The target is a C40 family peptidase from Gammaproteobacteria.

Target sequence: MQIARDLIGVPYRYGGMDPDAGFDCSGLVYYSYRQRGVWVPRTASQQHQFATPVAASGLRPGDLVFFDTRGKVGHVGIYSGKGRFIHAPSGGGRVREEHLNKPYWRQRWLGGGNLLDG

Starting minibinder sequence: SMGRAFRRDYNSLMNQLKDFKFDKRQIKIVHKLQKILLKIFQKFRKKYAKAVAALGGGPGSPPTKAIEKKLEKEMKKEMKKAFKKALKKLAA

This is the structural model for those sequences.
């Protein structure tokens, strides 16, 4: 979880998966887990299939959060606790922390995902 | 669970690559391997769901642990085969 916080402010870049070049949403997840010695698949759709489903009430820091974004294949972020998540927003923004309860994200919620088994 | 077994085996295989520095071509091979491993997982999830349904029930049916262990073993074998294939491509 701490690695994702250190990346706040890194620019979004389509296809990006390192802090020097920037991140897309799933690239942030890929990089963050690689720093912990954990391999995950590269795309948001693959990460969704890879993770064990977790209900919103069961989310733990480090779990993934998945969203259905219109006109784009899924969106993913990293749950940071207390109803918040860290992500690289498409549309040219920067890695940032947002609340799951914002209407935009609530309306697009697909589920949580756990990658750490134990 | 099959998901836990898959992620354990996925990471065990992928960690064998952790110290290599890959060029652009080799990174594509690694990402393709990851995609193939996920396809293998989805195949065995479907096999598991079909096998459980064939027992004639839903939740509370006869124990499914033996079926799960058998399919996990078969899944691991297919994953190792795919990994060997990718290693051969990375060495070329």
């Amino acid at each position: 979880m701490q690695i994702a916080r250190d990346l706040i402010g890194v620019p979004y870049r389509y296809g990006g998966m390192d802090p020097d070049a920037g991140f897309d949403c799933s690239g942030l997840v890929y990089y963050s887990y690689r720093q912990r010695g954990v391999w995950v698949p590269r795309t948001a759709s693959q990460q969704h299939q890879f993770a064990t489903p977790v209900a919103a009430s069961g989310l733990r820091p480090g779990d993934l959060v998945f969203f259905d974004t219109r006109g784009k294949v899924g969106h993913v972020g990293i749950y940071s606790g207390k109803g918040r998540f860290i992500h690289a927003p498409s549309g040219g923004g920067r890695v940032r922390e947002e609340h799951l309860n914002k209407p935009y994200w609530r309306q697009r919620w697909l589920g949580g995902g756990n990658l750490l088994d134990g | 669970s099959m998901g836990r077994a898959f992620r354990r085996d996925y990471n065990s295989l992928m960690n064998q690559l952790k110290d290599f520095k890959f060029d652009k071509r080799q990174i594509k091979i690694v990402h393709k391997l990851q995609k193939i491993l996920l396809k293998i997982f989805q195949k065995f999830r479907k096999k598991y769901a079909k096998a459980v349904a064939a027992l004639g029930g839903g939740p509370g049916s006869p124990p499914t642990k033996a079926i799960e262990k058998k399919l996990e073993k078969e899944m691991k074998k297919e994953m190792k085969k795919a990994f060997k294939k990718a290693l051969k491509k990375l060495a070329a």

Every structure and every change in binding described here is a computational prediction, not an experimental observation.

The first candidate, Lys35Glu in the binder's second helix, is expected to bind about as well as the starting design. Lysine only grazes the target's Gln46, and glutamate does the same, so the charge reversal probably falls too far toward the edge of the interface to matter. The binder's Tyr10 also loses its contact with the target's Val40, at no apparent cost. The starting design remains the baseline.

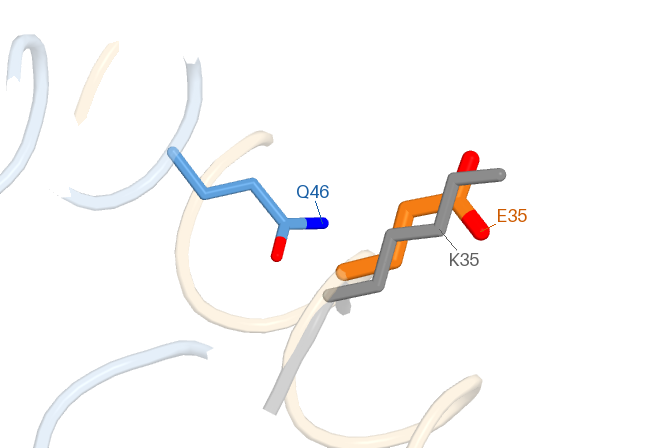
Lys35Glu beside the target's Gln46, with the old side chain in gray, the new one in orange and target residues in blue. The close-ups each come from a single predicted structure, whose polar contacts are dashed; the description keeps to bonds found in a majority of the models.

Pairing Asn11Ile in the first helix with Leu38His in the second gives what is expected to be a weaker binder. In the baseline, Asn11 rests against the target's Trp39 and hydrogen bonds to its backbone, while Leu38 sits against the target's Gln46, Gln49 and Phe50. Isoleucine cannot make that side-chain hydrogen bond, and histidine puts a polar ring where a greasy side chain was. The candidate has no reliable modelled pose, and either substitution could be responsible. Neither is kept.

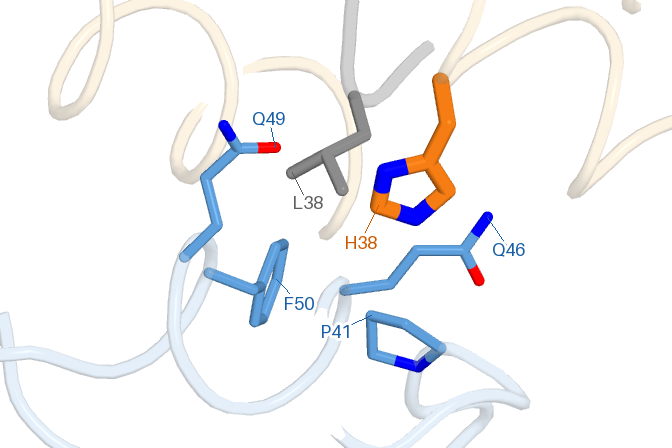
Leu38His with the target's Pro41, Gln46, Gln49 and Phe50.

With Arg7Met in the first helix and Val30Ile in the second, the design is expected to be a much weaker binder. Arg7 does several jobs on the target: it forms a salt bridge with Asp117, hydrogen bonds to Thr52 and the backbone of Phe50, and lies against Phe50 and Leu115. Val30 has no consistent contact. The candidate cannot be placed with confidence, and both substitutions are dropped. Losing arginine's charge and hydrogen bond donors is the likelier cause, though this pair alone cannot establish that.

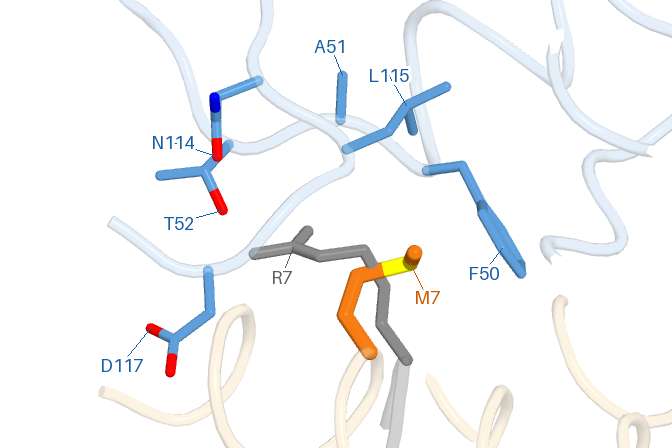
Arg7Met among the target's Phe50, Thr52, Leu115, Asp117 and their neighbors.

Leu38Arg on its own is expected to make a far weaker binder, and the baseline stands. Leucine's contacts with the target's Gln46, Gln49 and Phe50 give way to an uncertain pose. Two glutamines might seem to invite a polar partner, but their carbon chains and the phenylalanine ring also offer a nonpolar surface. A compact hydrophobic residue probably suits it better than a long, charged one, which would fit the earlier histidine result too.

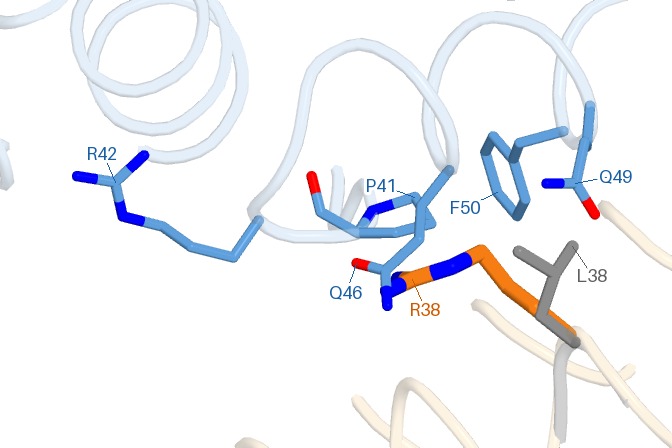
Leu38Arg, laid onto the baseline's pose, with the target's Pro41, Arg42, Gln46, Gln49 and Phe50.

Next comes Arg45Tyr in the second helix, which is expected to be a weaker binder and is set aside. Arginine just brushes the target's Gln49, and tyrosine finds no lasting partner. The larger changes are elsewhere. The binder's Tyr10 stops packing against the target's Trp39 and Val40 and instead hydrogen bonds to the Trp39 backbone, and its Arg4 leaves the target's Asp117. Meanwhile, the binder's Leu17 and Lys18 reach the target's Trp39 and Gly37, respectively. This mix of gains and losses does not clearly explain the outcome.

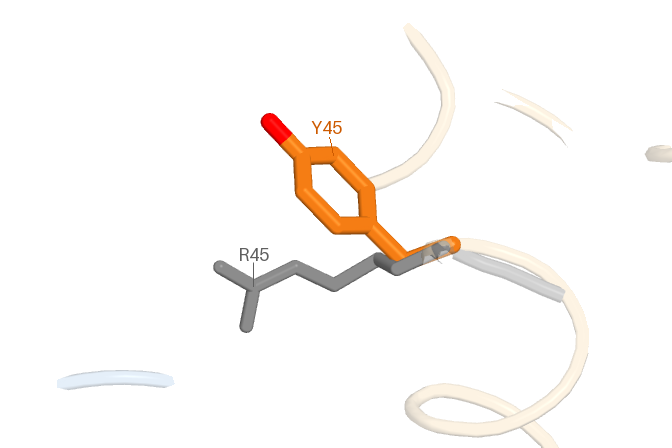
Arg45Tyr, with the baseline binder laid onto the new pose and no target residue close enough to draw.

Pro63Ala, in the third helix, is expected to leave binding essentially unchanged. Neither proline nor alanine makes regular contact with the target, so a neutral result is unsurprising. The binder's Tyr10 again lets go of the target's Val40. Proline stays in the baseline.

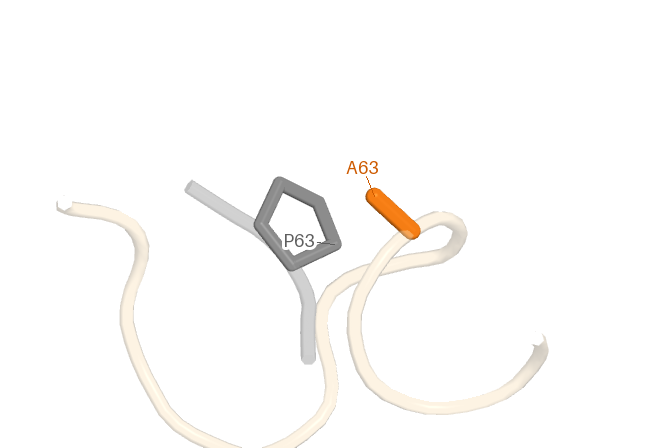
Pro63Ala, with no target residue near enough to be shown.

A much weaker binder is expected from Met14Val in the first helix. Met14 lies against the target's Trp39, and its backbone hydrogen bonds to that residue. With valine, the pose becomes unreliable. Methionine's long, flexible side chain can mold itself to an indole ring, whereas valine is short, branches right beside the backbone and is less comfortable in a helix. Any of these differences could contribute, and methionine is retained.

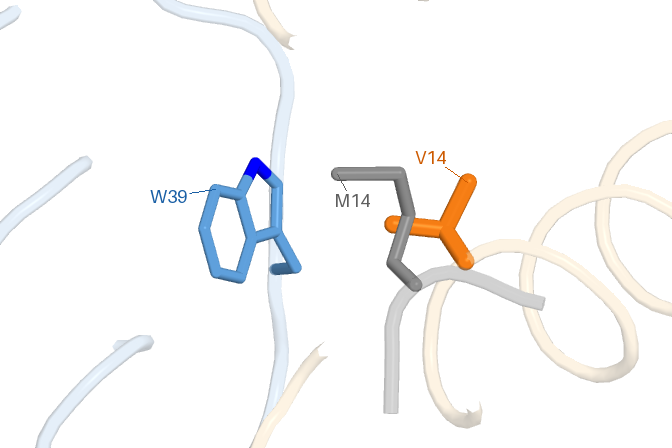
Met14Val next to the target's Trp39.

Phe6Glu, also in the first helix, is expected to be a far weaker binder. Phe6 packs against the target's Phe50, one aromatic ring on another, while the glutamate version has no dependable pose. A carboxylate gives up that ring contact and is costly to shield from water, which likely explains the drop. The substitution is discarded.

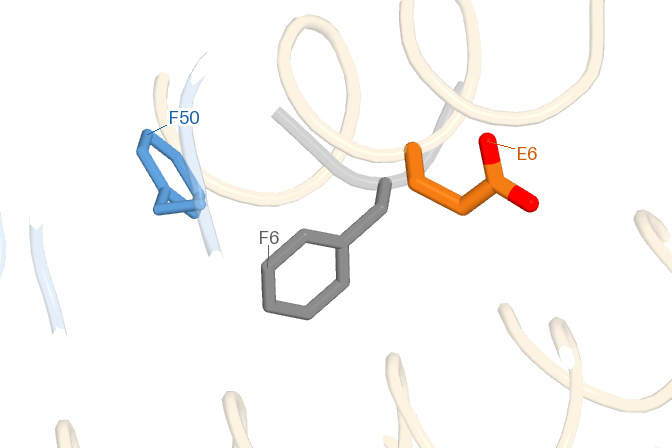
Phe6Glu next to the target's Phe50.

One helical turn along, Tyr10Arg is also expected to give a much weaker binder. The baseline tyrosine spans the target's Trp39, Val40, Pro41 and Phe50, linking a loop to a helix across a largely nonpolar patch. The model cannot settle on a placement for the arginine version. Although arginine can stack on aromatic rings, it seems a poor replacement for a broad, uncharged ring here, so Tyr10 stays.

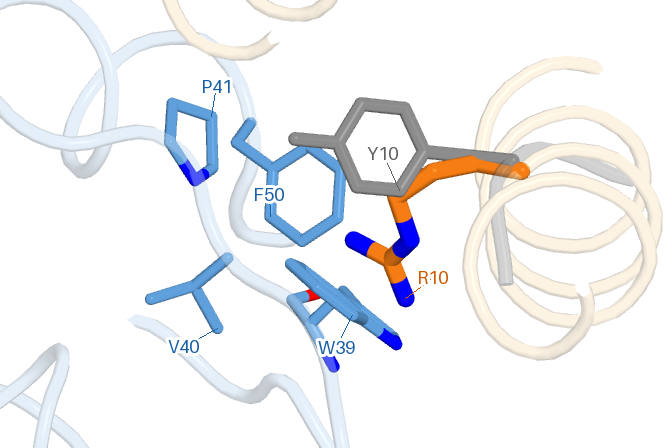
Tyr10Arg, laid onto the baseline's pose, with the target's Trp39, Val40, Pro41 and Phe50.

The candidate carrying Asn15Asp in the first helix is expected to be neither a stronger nor a weaker binder. Asparagine hydrogen bonds to the target's Trp39, while aspartate loses that bond and only skims the target's Gly37. The contact between the binder's Tyr10 and the target's Val40 also goes. The hydrogen bond appears dispensable, perhaps because water can replace it. The baseline is unchanged.

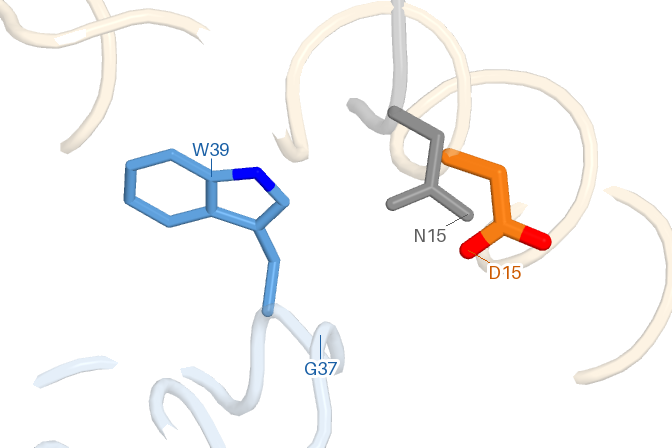
Asn15Asp with the target's Gly37 and Trp39.

For Arg4Lys, near the start of the first helix, binding is expected to stay about the same. Both side chains are long and positively charged, and both rest against the target's Asp117, so little seems to depend on arginine in particular. The substitution is not carried forward.

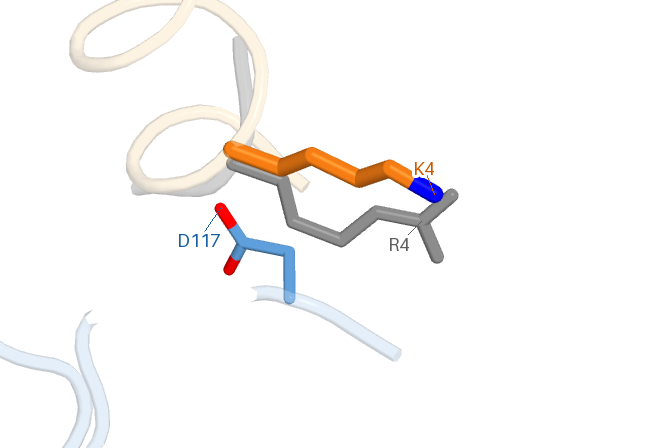
Arg4Lys beside the target's Asp117.

Returning to the binder's position 14, Met14Ile is expected to be a weaker binder. As with valine, methionine's contacts with the target's Trp39 are replaced by a doubtful pose, though the setback is smaller. Isoleucine's extra carbon may recover some packing, but it still branches beside the backbone. Together, the two results suggest that shape matters here as well as hydrophobicity, and Met14 remains.

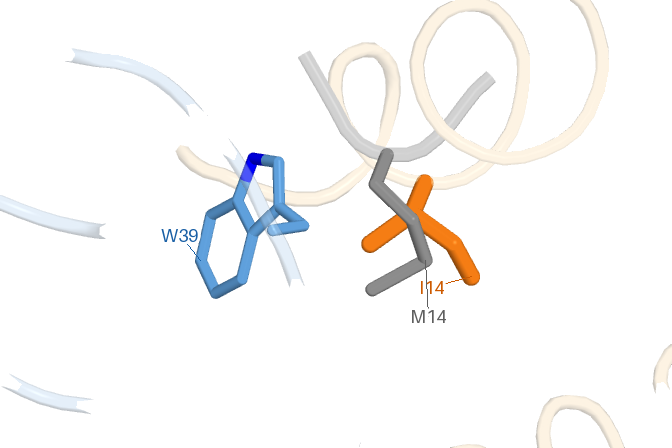
Met14Ile next to the target's Trp39.

Val30Ile, now tested alone, is expected to be a stronger binder and becomes the new baseline. Neither residue holds a consistent contact with the target in this comparison, so the contacts do not explain the gain. The added carbon may help fill space near the target's Trp39 or steady the binder's second helix. The result also points to Arg7Met as the harmful half of the earlier pair.

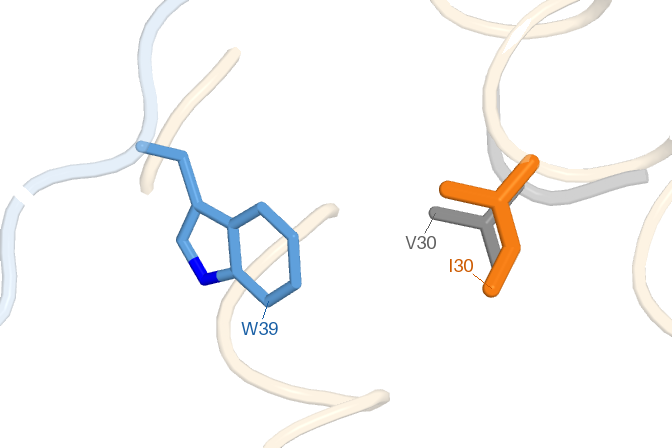
Val30Ile near the target's Trp39.

On this new baseline, Arg7Tyr is expected to produce a far weaker binder. Arg7 still makes its salt bridge to the target's Asp117, hydrogen bonds to Thr52 and the Phe50 backbone, and packs against Phe50. The tyrosine candidate has no trustworthy pose. Like methionine, tyrosine offers a surface for packing but lacks the positive charge and multiple donors that this site appears to need. Arginine is kept.

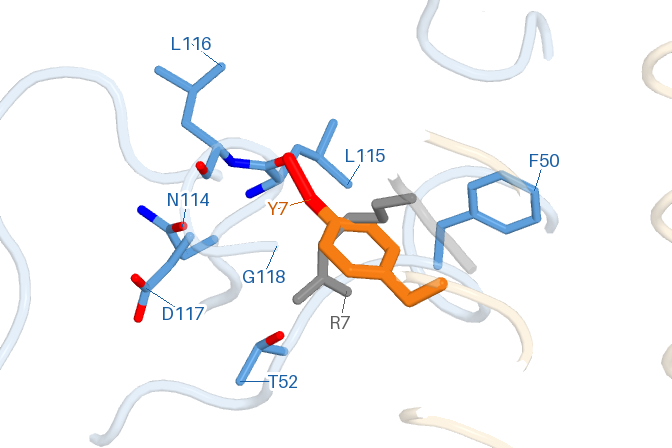
Arg7Tyr among the target's Phe50, Thr52, Leu115, Asp117 and nearby residues.

His31Phe, in the second helix, is expected to be a much stronger binder. Histidine sits against the target's Met17 and Arg42, and phenylalanine keeps both contacts while also reaching the target's Tyr30. A slightly larger, nonpolar ring plausibly fits better among a methionine, an aromatic ring and the long side chain of an arginine, and it has no polar nitrogens to bury. Phe31 joins Ile30 in the baseline.

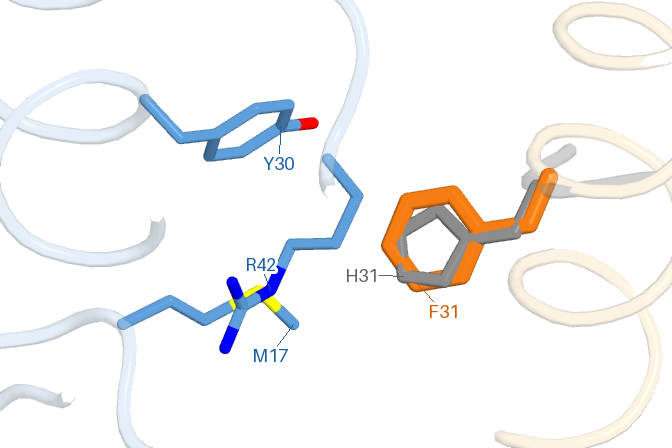
His31Phe with the target's Met17, Tyr30 and Arg42.

Combining Asn11Phe in the first helix with Lys18Arg in the loop after it yields what is expected to be a stronger binder. Position 11 gives up its packing and hydrogen bond with the target's Trp39 and instead meets the target's Val38, Phe50 and Leu116, a hydrophobic cluster well suited to phenylalanine. Lys18 only grazed Trp39, whereas Arg18 lies against the target's Gly37 and hydrogen bonds through its own backbone to the target's Arg34.

Other contacts shift too. The binder's Arg7 adds packing against the target's Thr52 and Asp117, and its Tyr10 gains a hydrogen bond to the Trp39 backbone. The binder's Asn15 and Gln34 lose their hydrogen bonds to the target's Trp39 and Arg42 backbone, respectively. Neither substitution is tested alone, so the credit belongs to the pair, and both are kept.

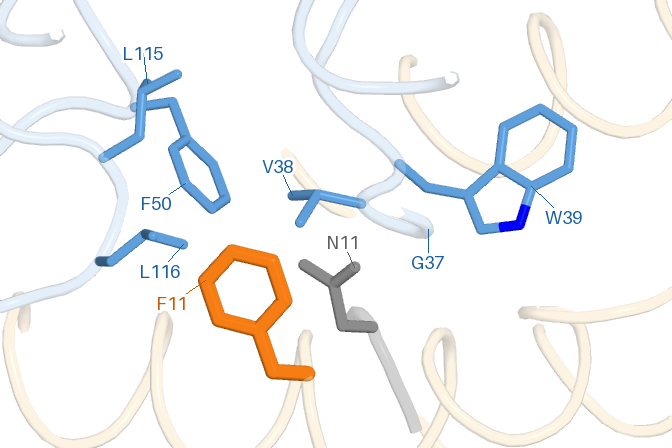
Asn11Phe with the target's Gly37, Val38, Trp39, Phe50, Leu115 and Leu116.

The best design overall carries Asn11Phe, Lys18Arg, Val30Ile and His31Phe. It has a confidently modelled interface and is expected to be a much stronger binder than the starting design.

Final minibinder sequence: SMGRAFRRDYFSLMNQLRDFKFDKRQIKIIFKLQKILLKIFQKFRKKYAKAVAALGGGPGSPPTKAIEKKLEKEMKKEMKKAFKKALKKLAA

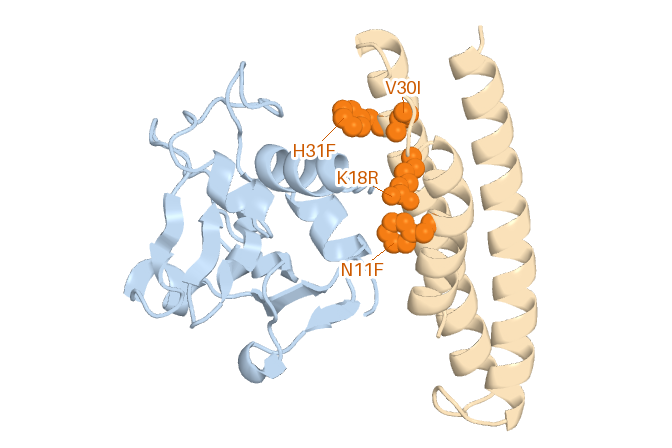
The final complex, with the target in pale blue, the binder in pale orange and the side chains that differ from the start as orange spheres.

The predictions favor a binder that covers the target's Trp39 and Phe50 with hydrophobic side chains. In the final model, the binder's Tyr10, Met14, Leu17, Phe22, Ile27 and Ile30 gather around Trp39, while its Phe6, Tyr10, Phe11 and Leu38 meet Phe50. The preferred choices are aromatic rings at binder positions 6 and 10, flexible methionine at 14, isoleucine over valine at 30 and leucine at 38. Phenylalanine at 31, facing the target's Met17, Tyr30 and Arg42, brings the largest predicted gain, while Phe11 and Arg18 are supported as a pair. The key polar anchor is Arg7, which ties together the target's Asp117, Thr52 and Phe50 backbone.

The predictions argue against removing that arginine, putting charged residues at binder positions 6, 10 or 38, using valine or isoleucine at 14, or placing tyrosine at 45. Binder positions 4, 15, 35 and 63 tolerate the substitutions tried, but gain nothing from them.